# Designing a minibinder for a Ferrovibrio PAS domain-containing protein

The binder covers a largely hydrophobic surface on a PAS domain-containing protein from Ferrovibrio, where strands bearing aromatic side chains and an arginine are bordered by helices and loops. All structures and binding outcomes here come from computation, not measurement.

Target sequence: MQAYLEKAGVVDAFACEATMAPPGCWPDLQEPRFLHVLRHWAERRQSVDGKPGVRTPRSAIDPGAIRNCLPNVWIYQYLPDEDDFVCTLSGEGVNQAWGQSLIGKRVSSIMPAAIRDRVLLLYRSMLMMPAVQFSQRRILPNDGVTQSADRLIVPLSRDDGSPYGIFGVTIYHLGKQITFGDPRDIQGNVTFYDCNTLPQTLP

Starting binder, 72 residues: MRLKVNYEDAKKELKELVDEVVPKANKNNGKHVKFLVEIVKNFEKYIKNSSPDDVEEFVEKVLDALIFYFLP

Co-folded model of the target and the binder:
């Protein structure tokens, strides 16, 4: 966790677009599917000493309550003995965007070697802090697009409260040409929310 | 903290990324996979067209940004 935050530039001078939100904030979500998943997750957080805990049990995720989101959801389960993640859920919209089902695939298997350790560090850090991630890229001037997907990720626990994995919702915007300018001009919003400081109220 | 980023190492990492990702697109019709090919080619082009000092200053930002494109 700490090593990722330093690499992502949350606590360092990296020019990374990733930031930590102030304590006590929910993400400001406009897309209904993100709102539905976040509210469902937040209301089902494991109770610890009469108040919401920091993760939601995998068993508390009810597909019926988020039916409209199901094509866009995915789950990576943490495998402690391998220090890896395996996909256990992948909606049909995710499968179509990736040209295959991700179920049964490990992060170590599907991620390119150059970024694999960074992705594993990111997912572990989000699971173990734990943290919510919201990422949204913007449309550049001149009808360019810097990102083909927006994403919300929330951490899951086992029934005993131990870390289970991460639960994501991805909305793909795979339309016309994607234009990239100078990487120094990339402006995107990747924000992490420390689950230890999330409001007890619902988003 | 001092950040030591080597231009040749950055160039090597992006070339390896391109060489791994591009063949997947040739065997895969997923629209997001096609998008990933375009991203890695654009970042490779950035490296080739930039001075070593510029690359060394920003390579970690570029690699960190690439992570978020490769998530589901």

The binder has three helices. Helix 1 rests on target Pro112, helix 2 reaches from target Trp98 to Pro183, and helix 3 meets target Arg118 before ending in a short tail beside target Arg151. Each variant mutates the best design so far and is compared with it.

## 1. His32Asn

For the binder in complex with the target, His32Asn is predicted to reduce affinity greatly. Binder His32, in helix 2, lies against target Ala97, Trp98 and Tyr172 and shares a backbone hydrogen bond with Ala97. The smaller asparagine only grazes Ala97 and Trp98, suggesting that the ring secures this patch.

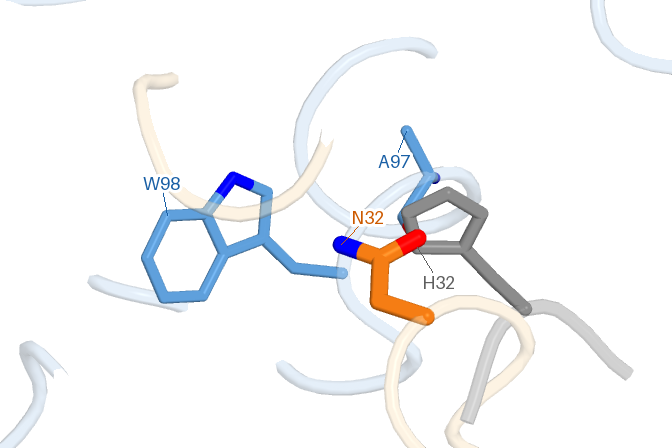
His32Asn near target Ala97 and Trp98, with the old binder laid onto the new pose, the old side chain gray, the new orange and target residues blue. Throughout, dashed lines are the polar contacts of just the one model drawn; the description keeps to bonds found in a majority of the models.

## 2. Ala65Gln

The Ala65Gln variant is predicted to bind the target better. Alanine in binder helix 3 only brushes target Arg137, whereas glutamine reaches target Glu17, so its length probably helps. Binder Glu13 also gains a salt bridge to target Arg118. The mutation is carried forward.

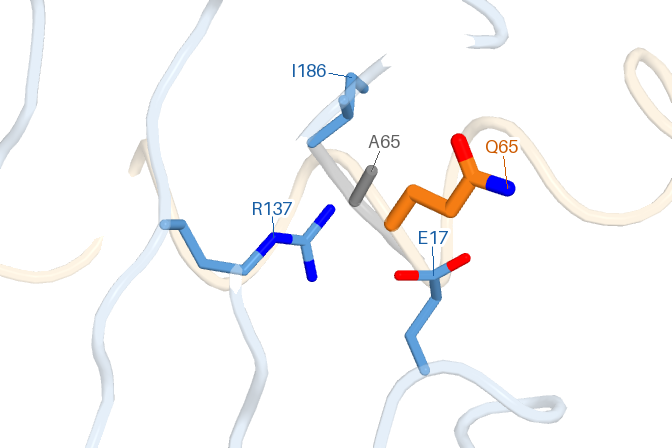
Ala65Gln with target Glu17, Arg137 and Ile186.

## 3. Asn28His/Leu71Gln

Were the binder to take on Asn28His/Leu71Gln, the expected result would be improved binding. In the binder's first loop, Asn28 hydrogen-bonds to the backbone of target Trp98. Histidine instead rests against target Ala97 and Tyr172, with hydrogen bonds to Ala97, Ser148 and Arg151. In the binder's tail, Gln71 gives up leucine's contacts with target Val119 and Leu122 but adds a hydrogen bond to Tyr123.

The binder also shifts, and its Lys27 replaces Lys31 as a backbone partner of target Ala97. This variant cannot separate the two mutations, and both are carried forward.

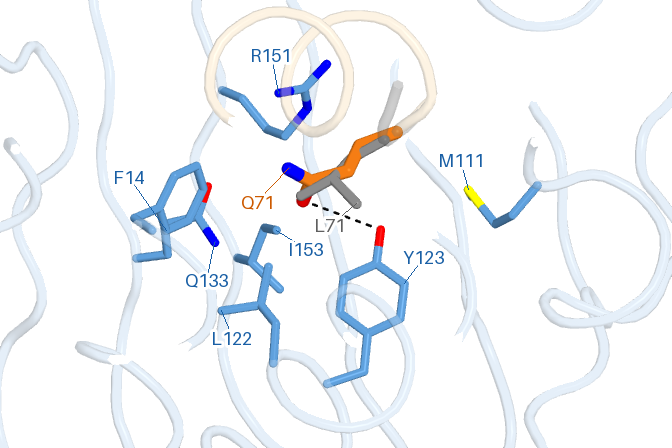
Leu71Gln with target residues including Leu122, Tyr123 and Arg151.

## 4. Phe35Leu/Phe70Met

Phe35Leu/Phe70Met gives a binder modelled as looser than the best design so far. In binder helix 2, Phe35 touches target Phe180 and Pro183, while leucine reaches only Phe180. In helix 3, binder Met70 preserves the contacts with target Met111, Pro112 and Ile115. Shorter reach at position 35 may matter, but this pair alone cannot show it.

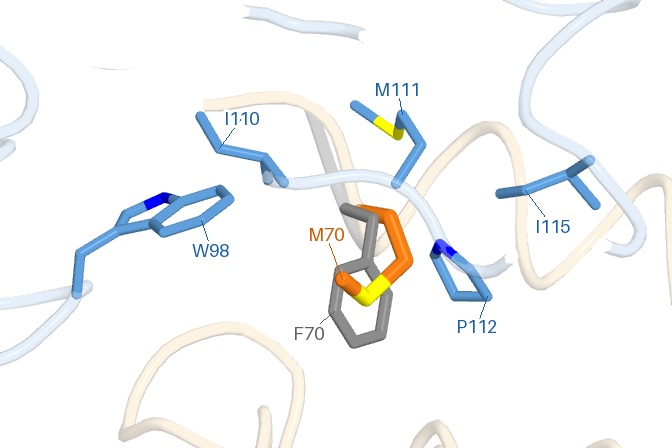
Phe70Met with target residues including Met111, Pro112 and Ile115.

## 5. Asn42His/Lys61Met

Asn42His/Lys61Met is computed to be a strongly affinity-reducing change. Binder position 42, in helix 2, has no lasting target contact with either side chain. In helix 3, binder Lys61 lies against target Cys16, Pro183 and Arg184, and methionine loses Pro183. Binder His28 also loses hydrogen bonds, so the effect may spread beyond the mutated sites.

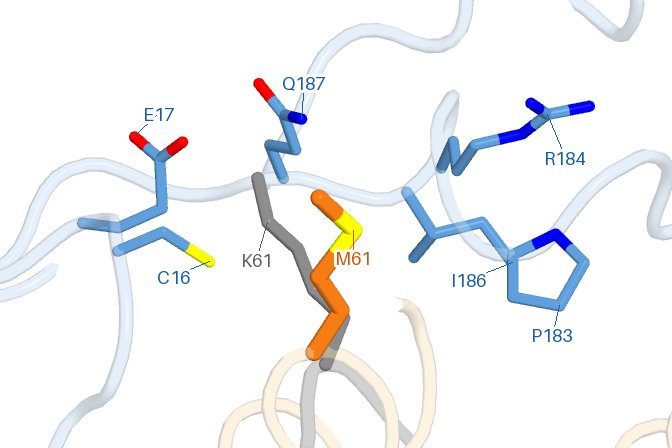
Lys61Met with target residues including Cys16, Pro183 and Arg184.

## 6. His32Asn

On the current background, His32Asn is predicted to bind the target worse. Binder His32 now sits against target Phe180, and asparagine exchanges that partner for Ile178. Binder Lys31 loses Phe180 too. As in variant 1, the histidine ring seems better suited to an aromatic neighbor than a small amide is.

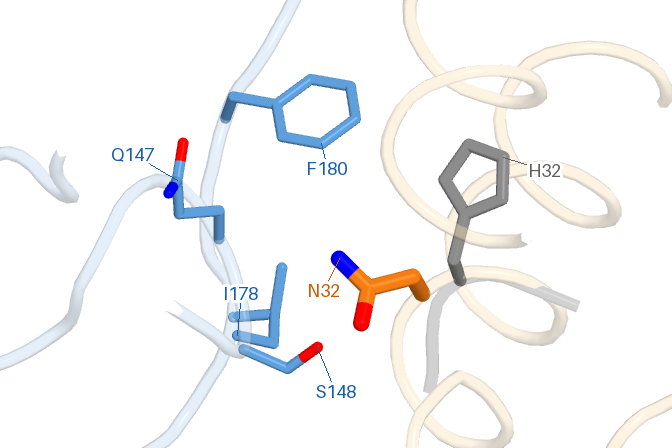
His32Asn with target Gln147, Ser148, Ile178 and Phe180.

## 7. Asn29Gly

Were the binder to adopt Asn29Gly, a large loss of binding would be expected. Neither residue, at the start of binder helix 2, contacts the target consistently. Yet the binder moves, separating its Asn26 from target Trp98 and its Lys27 from target Ala97. Glycine's flexibility may unsettle the preceding loop.

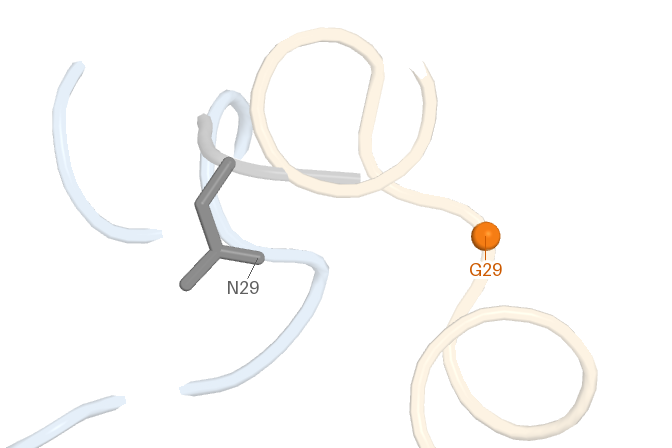
Asn29Gly with the old binder laid onto the new pose and no target residue close enough to draw.

## 8. Phe35Arg

With Phe35Arg, the binder is modelled as about as tight as the best design so far. Arginine keeps target Phe180, loses Pro183 and hydrogen-bonds to the backbone of Gly181. Its long stem and polar tip plausibly make up for the ring. Binder Phe35 is retained.

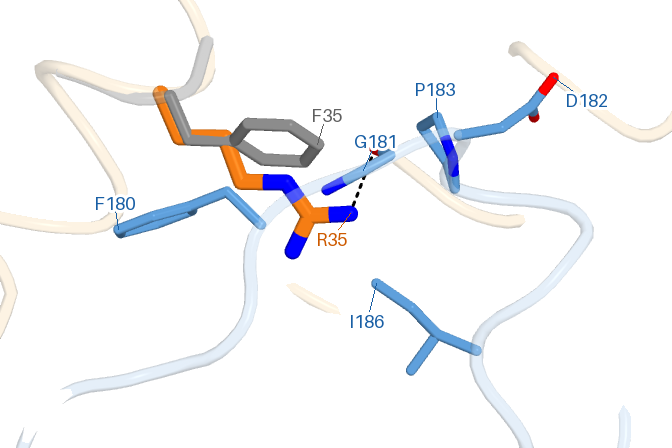
Phe35Arg with target residues including Phe180, Gly181 and Pro183.

## 9. Lys31Pro

In the complex, Lys31Pro is predicted to be roughly affinity-neutral. Binder Lys31 hydrogen-bonds to the backbones of target Leu174 and Lys176. Proline loses these bonds but still lies against target Ile178 and Phe180. The bonds may add little, and proline is often tolerated near the start of a helix. The mutation is not kept.

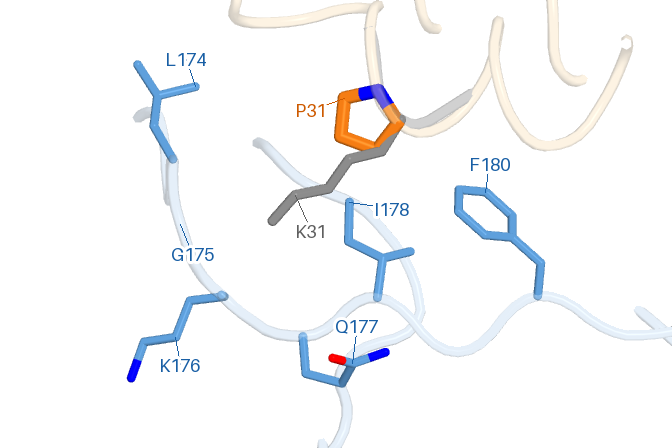
Lys31Pro with target residues including Leu174, Lys176, Ile178 and Phe180.

## 10. Asn42His/Phe70Met

The Asn42His/Phe70Met variant is computed to bind about the same. Binder position 42 still has no stable partner, while Met70 keeps target Met111, Pro112 and Ile115 and adds Ile110. Neither mutation is kept. The tolerance of His42 here makes Lys61Met the likelier cause in variant 5.

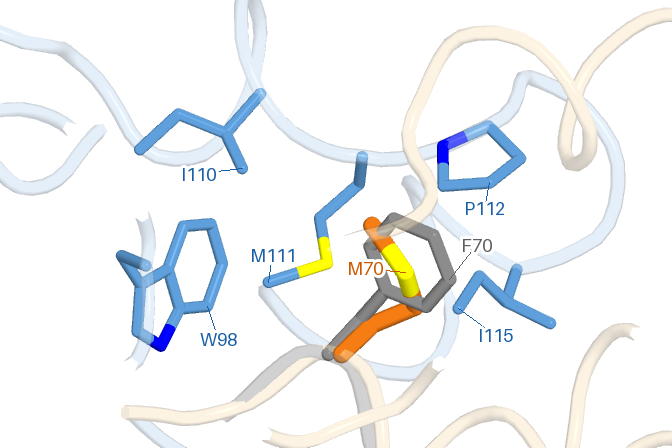
Phe70Met with target residues including Ile110, Met111 and Ile115.

## 11. Phe70Met

Were the binder to take on Phe70Met alone, essentially no change in binding would be expected. Methionine covers target Met111, Pro112 and Ile115 as phenylalanine does, so this patch appears to accept either large hydrophobic side chain. That points to Phe35Leu as the liability in variant 4. Binder Phe70 stays.

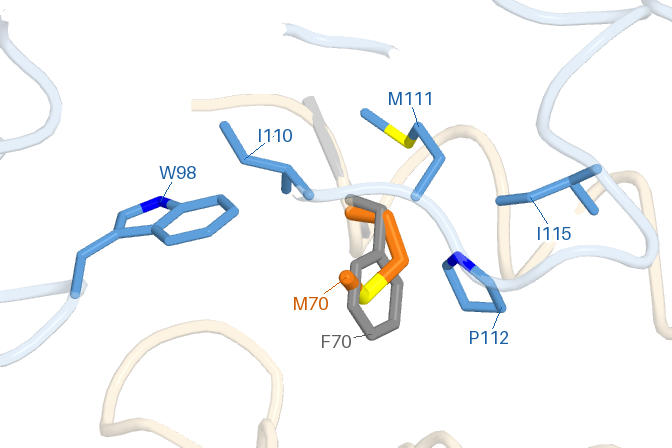
Phe70Met with target Trp98, Ile110, Met111, Pro112 and Ile115.

## 12. His32Trp

His32Trp yields a binder predicted to be looser than the best design so far. Tryptophan leaves target Phe180 for a broad patch including Ala97, Trp98 and Tyr172. The binder shifts, and its Asn26 and Lys27 lose their hold on target Trp98 and Ala97. The bulky ring seems to win its contacts at the loop's expense.

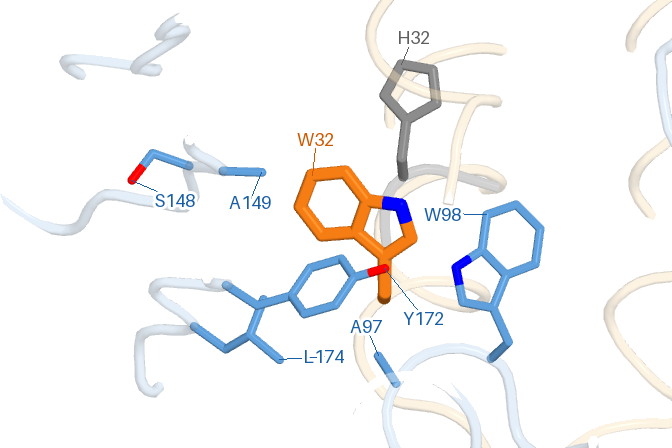
His32Trp near target Ala97, Trp98 and Tyr172, with the old binder laid onto the new pose.

## 13. Leu63Val

Leu63Val is modelled as an affinity-reducing change. Binder Leu63, in helix 3, rests on target Ile115, which the shorter valine scarcely reaches. Binder Leu66 also loses target Pro112. Poorer hydrophobic packing is a likely cause, and valine's lower helix propensity may contribute.

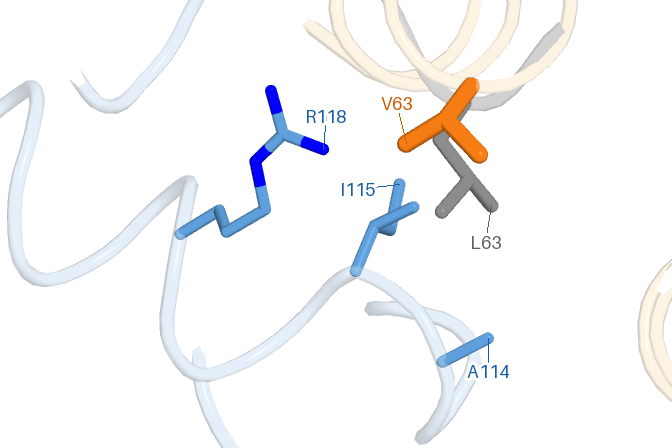
Leu63Val with target Ala114, Ile115 and Arg118.

## 14. His28Asn

The His28Asn reversion is predicted to bind the target worse. Histidine's network with target Ala97, Ser148, Arg151 and Tyr172 gives way to the original contacts with Trp98 and Gly99, and the pose shifts. Because binder Gln71 remains, this variant isolates the value of His28.

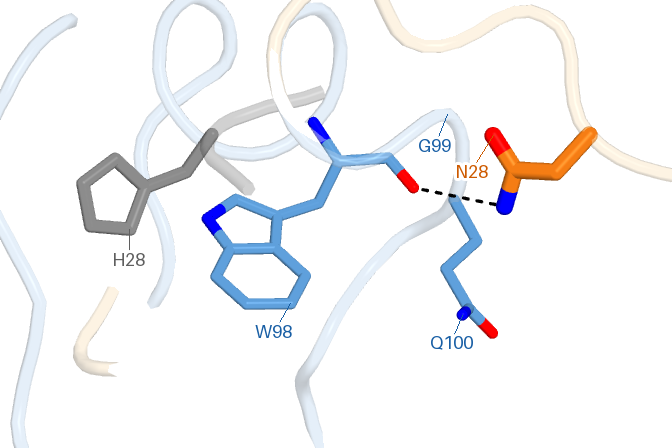
His28Asn near target Trp98, Gly99 and Gln100, with the old binder laid onto the new pose.

## 15. Ile47Val/Phe58Tyr

Were the binder to adopt Ile47Val/Phe58Tyr, predicted binding would fall sharply. Binder position 47, in helix 2, only skims target Arg184 before and after. In helix 3, binder Tyr58 keeps phenylalanine's contacts with target Asp182, Pro183 and Arg184. These local contacts do not explain the loss, and neither mutation can be singled out.

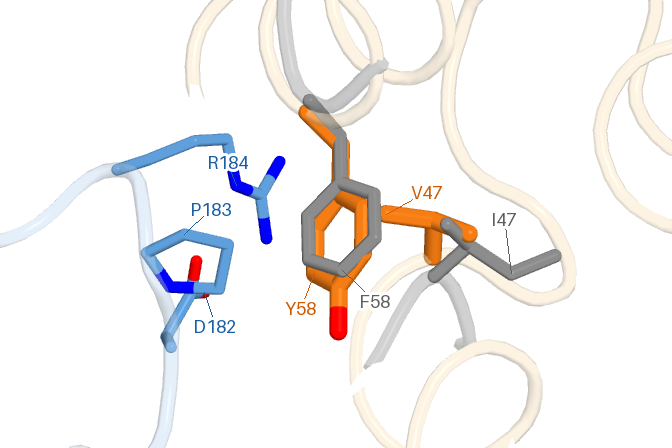
Ile47Val/Phe58Tyr with target Asp182, Pro183 and Arg184.

## 16. Glu20Lys

With Glu20Lys, the binder is computed to be far looser than the best design so far. Binder Glu20, in helix 1, lies against target Pro112 and hydrogen-bonds to the backbone of Ala113. Lysine hardly meets either. Its side chain cannot accept a hydrogen bond, and its positive charge may be unwelcome near target Arg116.

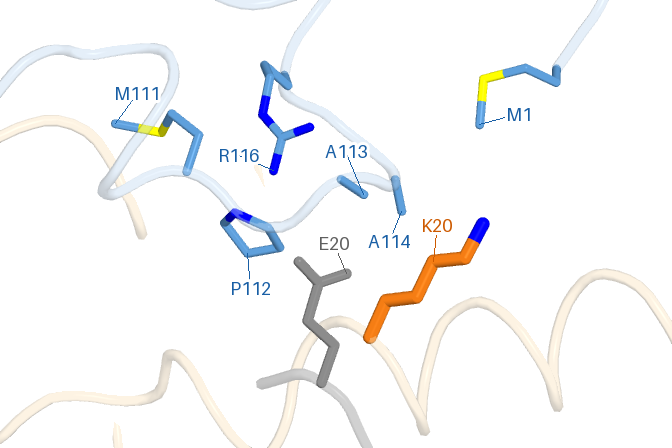
Glu20Lys with target residues including Pro112, Ala113 and Arg116.

## 17. Lys61Phe/Leu63Val

For the complex, Lys61Phe/Leu63Val is predicted to lower affinity greatly. Binder Phe61 keeps target Pro183 but loses Cys16 and Arg184, while binder Val63 trades target Ile115 for Arg118. Leu63Val is already unfavorable alone, and a rigid ring may also be a poor substitute for lysine's flexible chain.

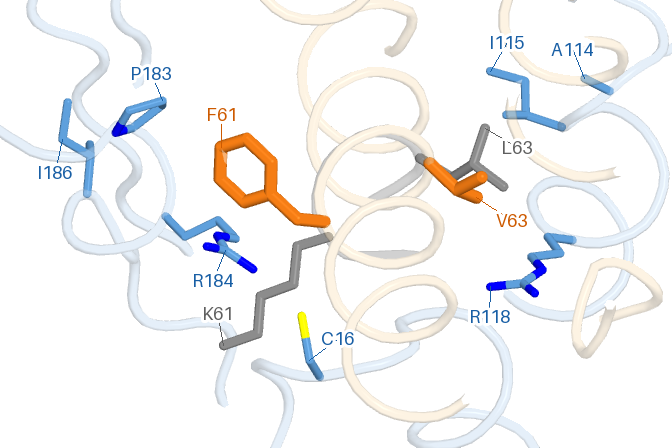
Lys61Phe/Leu63Val with target residues including Cys16, Ile115, Arg118 and Pro183.

## What the target wants from a binder

The best design overall is variant 3, which carries Asn28His/Ala65Gln/Leu71Gln. It is predicted to bind far better than the start, with a confidently modelled interface.

Final sequence: MRLKVNYEDAKKELKELVDEVVPKANKHNGKHVKFLVEIVKNFEKYIKNSSPDDVEEFVEKVLDQLIFYFQP

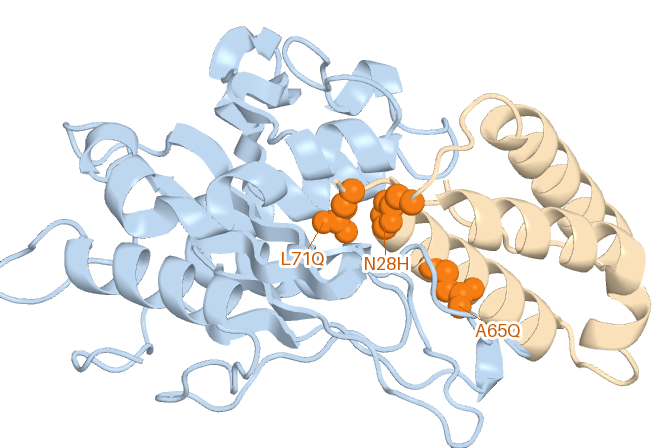
The final complex, with the target pale blue, the binder pale orange and the side chains that differ from the start as orange spheres.

The predictions favor histidine at binder position 28, linking target Ala97, Ser148, Arg151 and Tyr172, with asparagine rather than glycine following it. They also favor binder Gln65, although it has no steady target contact in the final pose. Binder Gln71 hydrogen-bonds to target Tyr123, but its separate contribution is unknown.

Along target Met111 to Ile115, the favored binder offers Glu20 as a hydrogen-bond acceptor, Leu63 for hydrophobic reach, and phenylalanine or methionine at 70. Along target Phe180 to Arg184, it offers His32, phenylalanine or arginine at 35, and probably Lys61. Binder Asp64, Ile67, Phe68 and Pro72 engage the target in both the starting and final models, though no variant tests them.

The predictions argue against reversing the charge at binder position 20, replacing His32 with asparagine or tryptophan, shortening Leu63 or probably Phe35, and combining Ile47Val with Phe58Tyr. They favor preserving the arrangement of the binder's loop at positions 26 to 28, even over a larger side chain nearby that touches more of the target.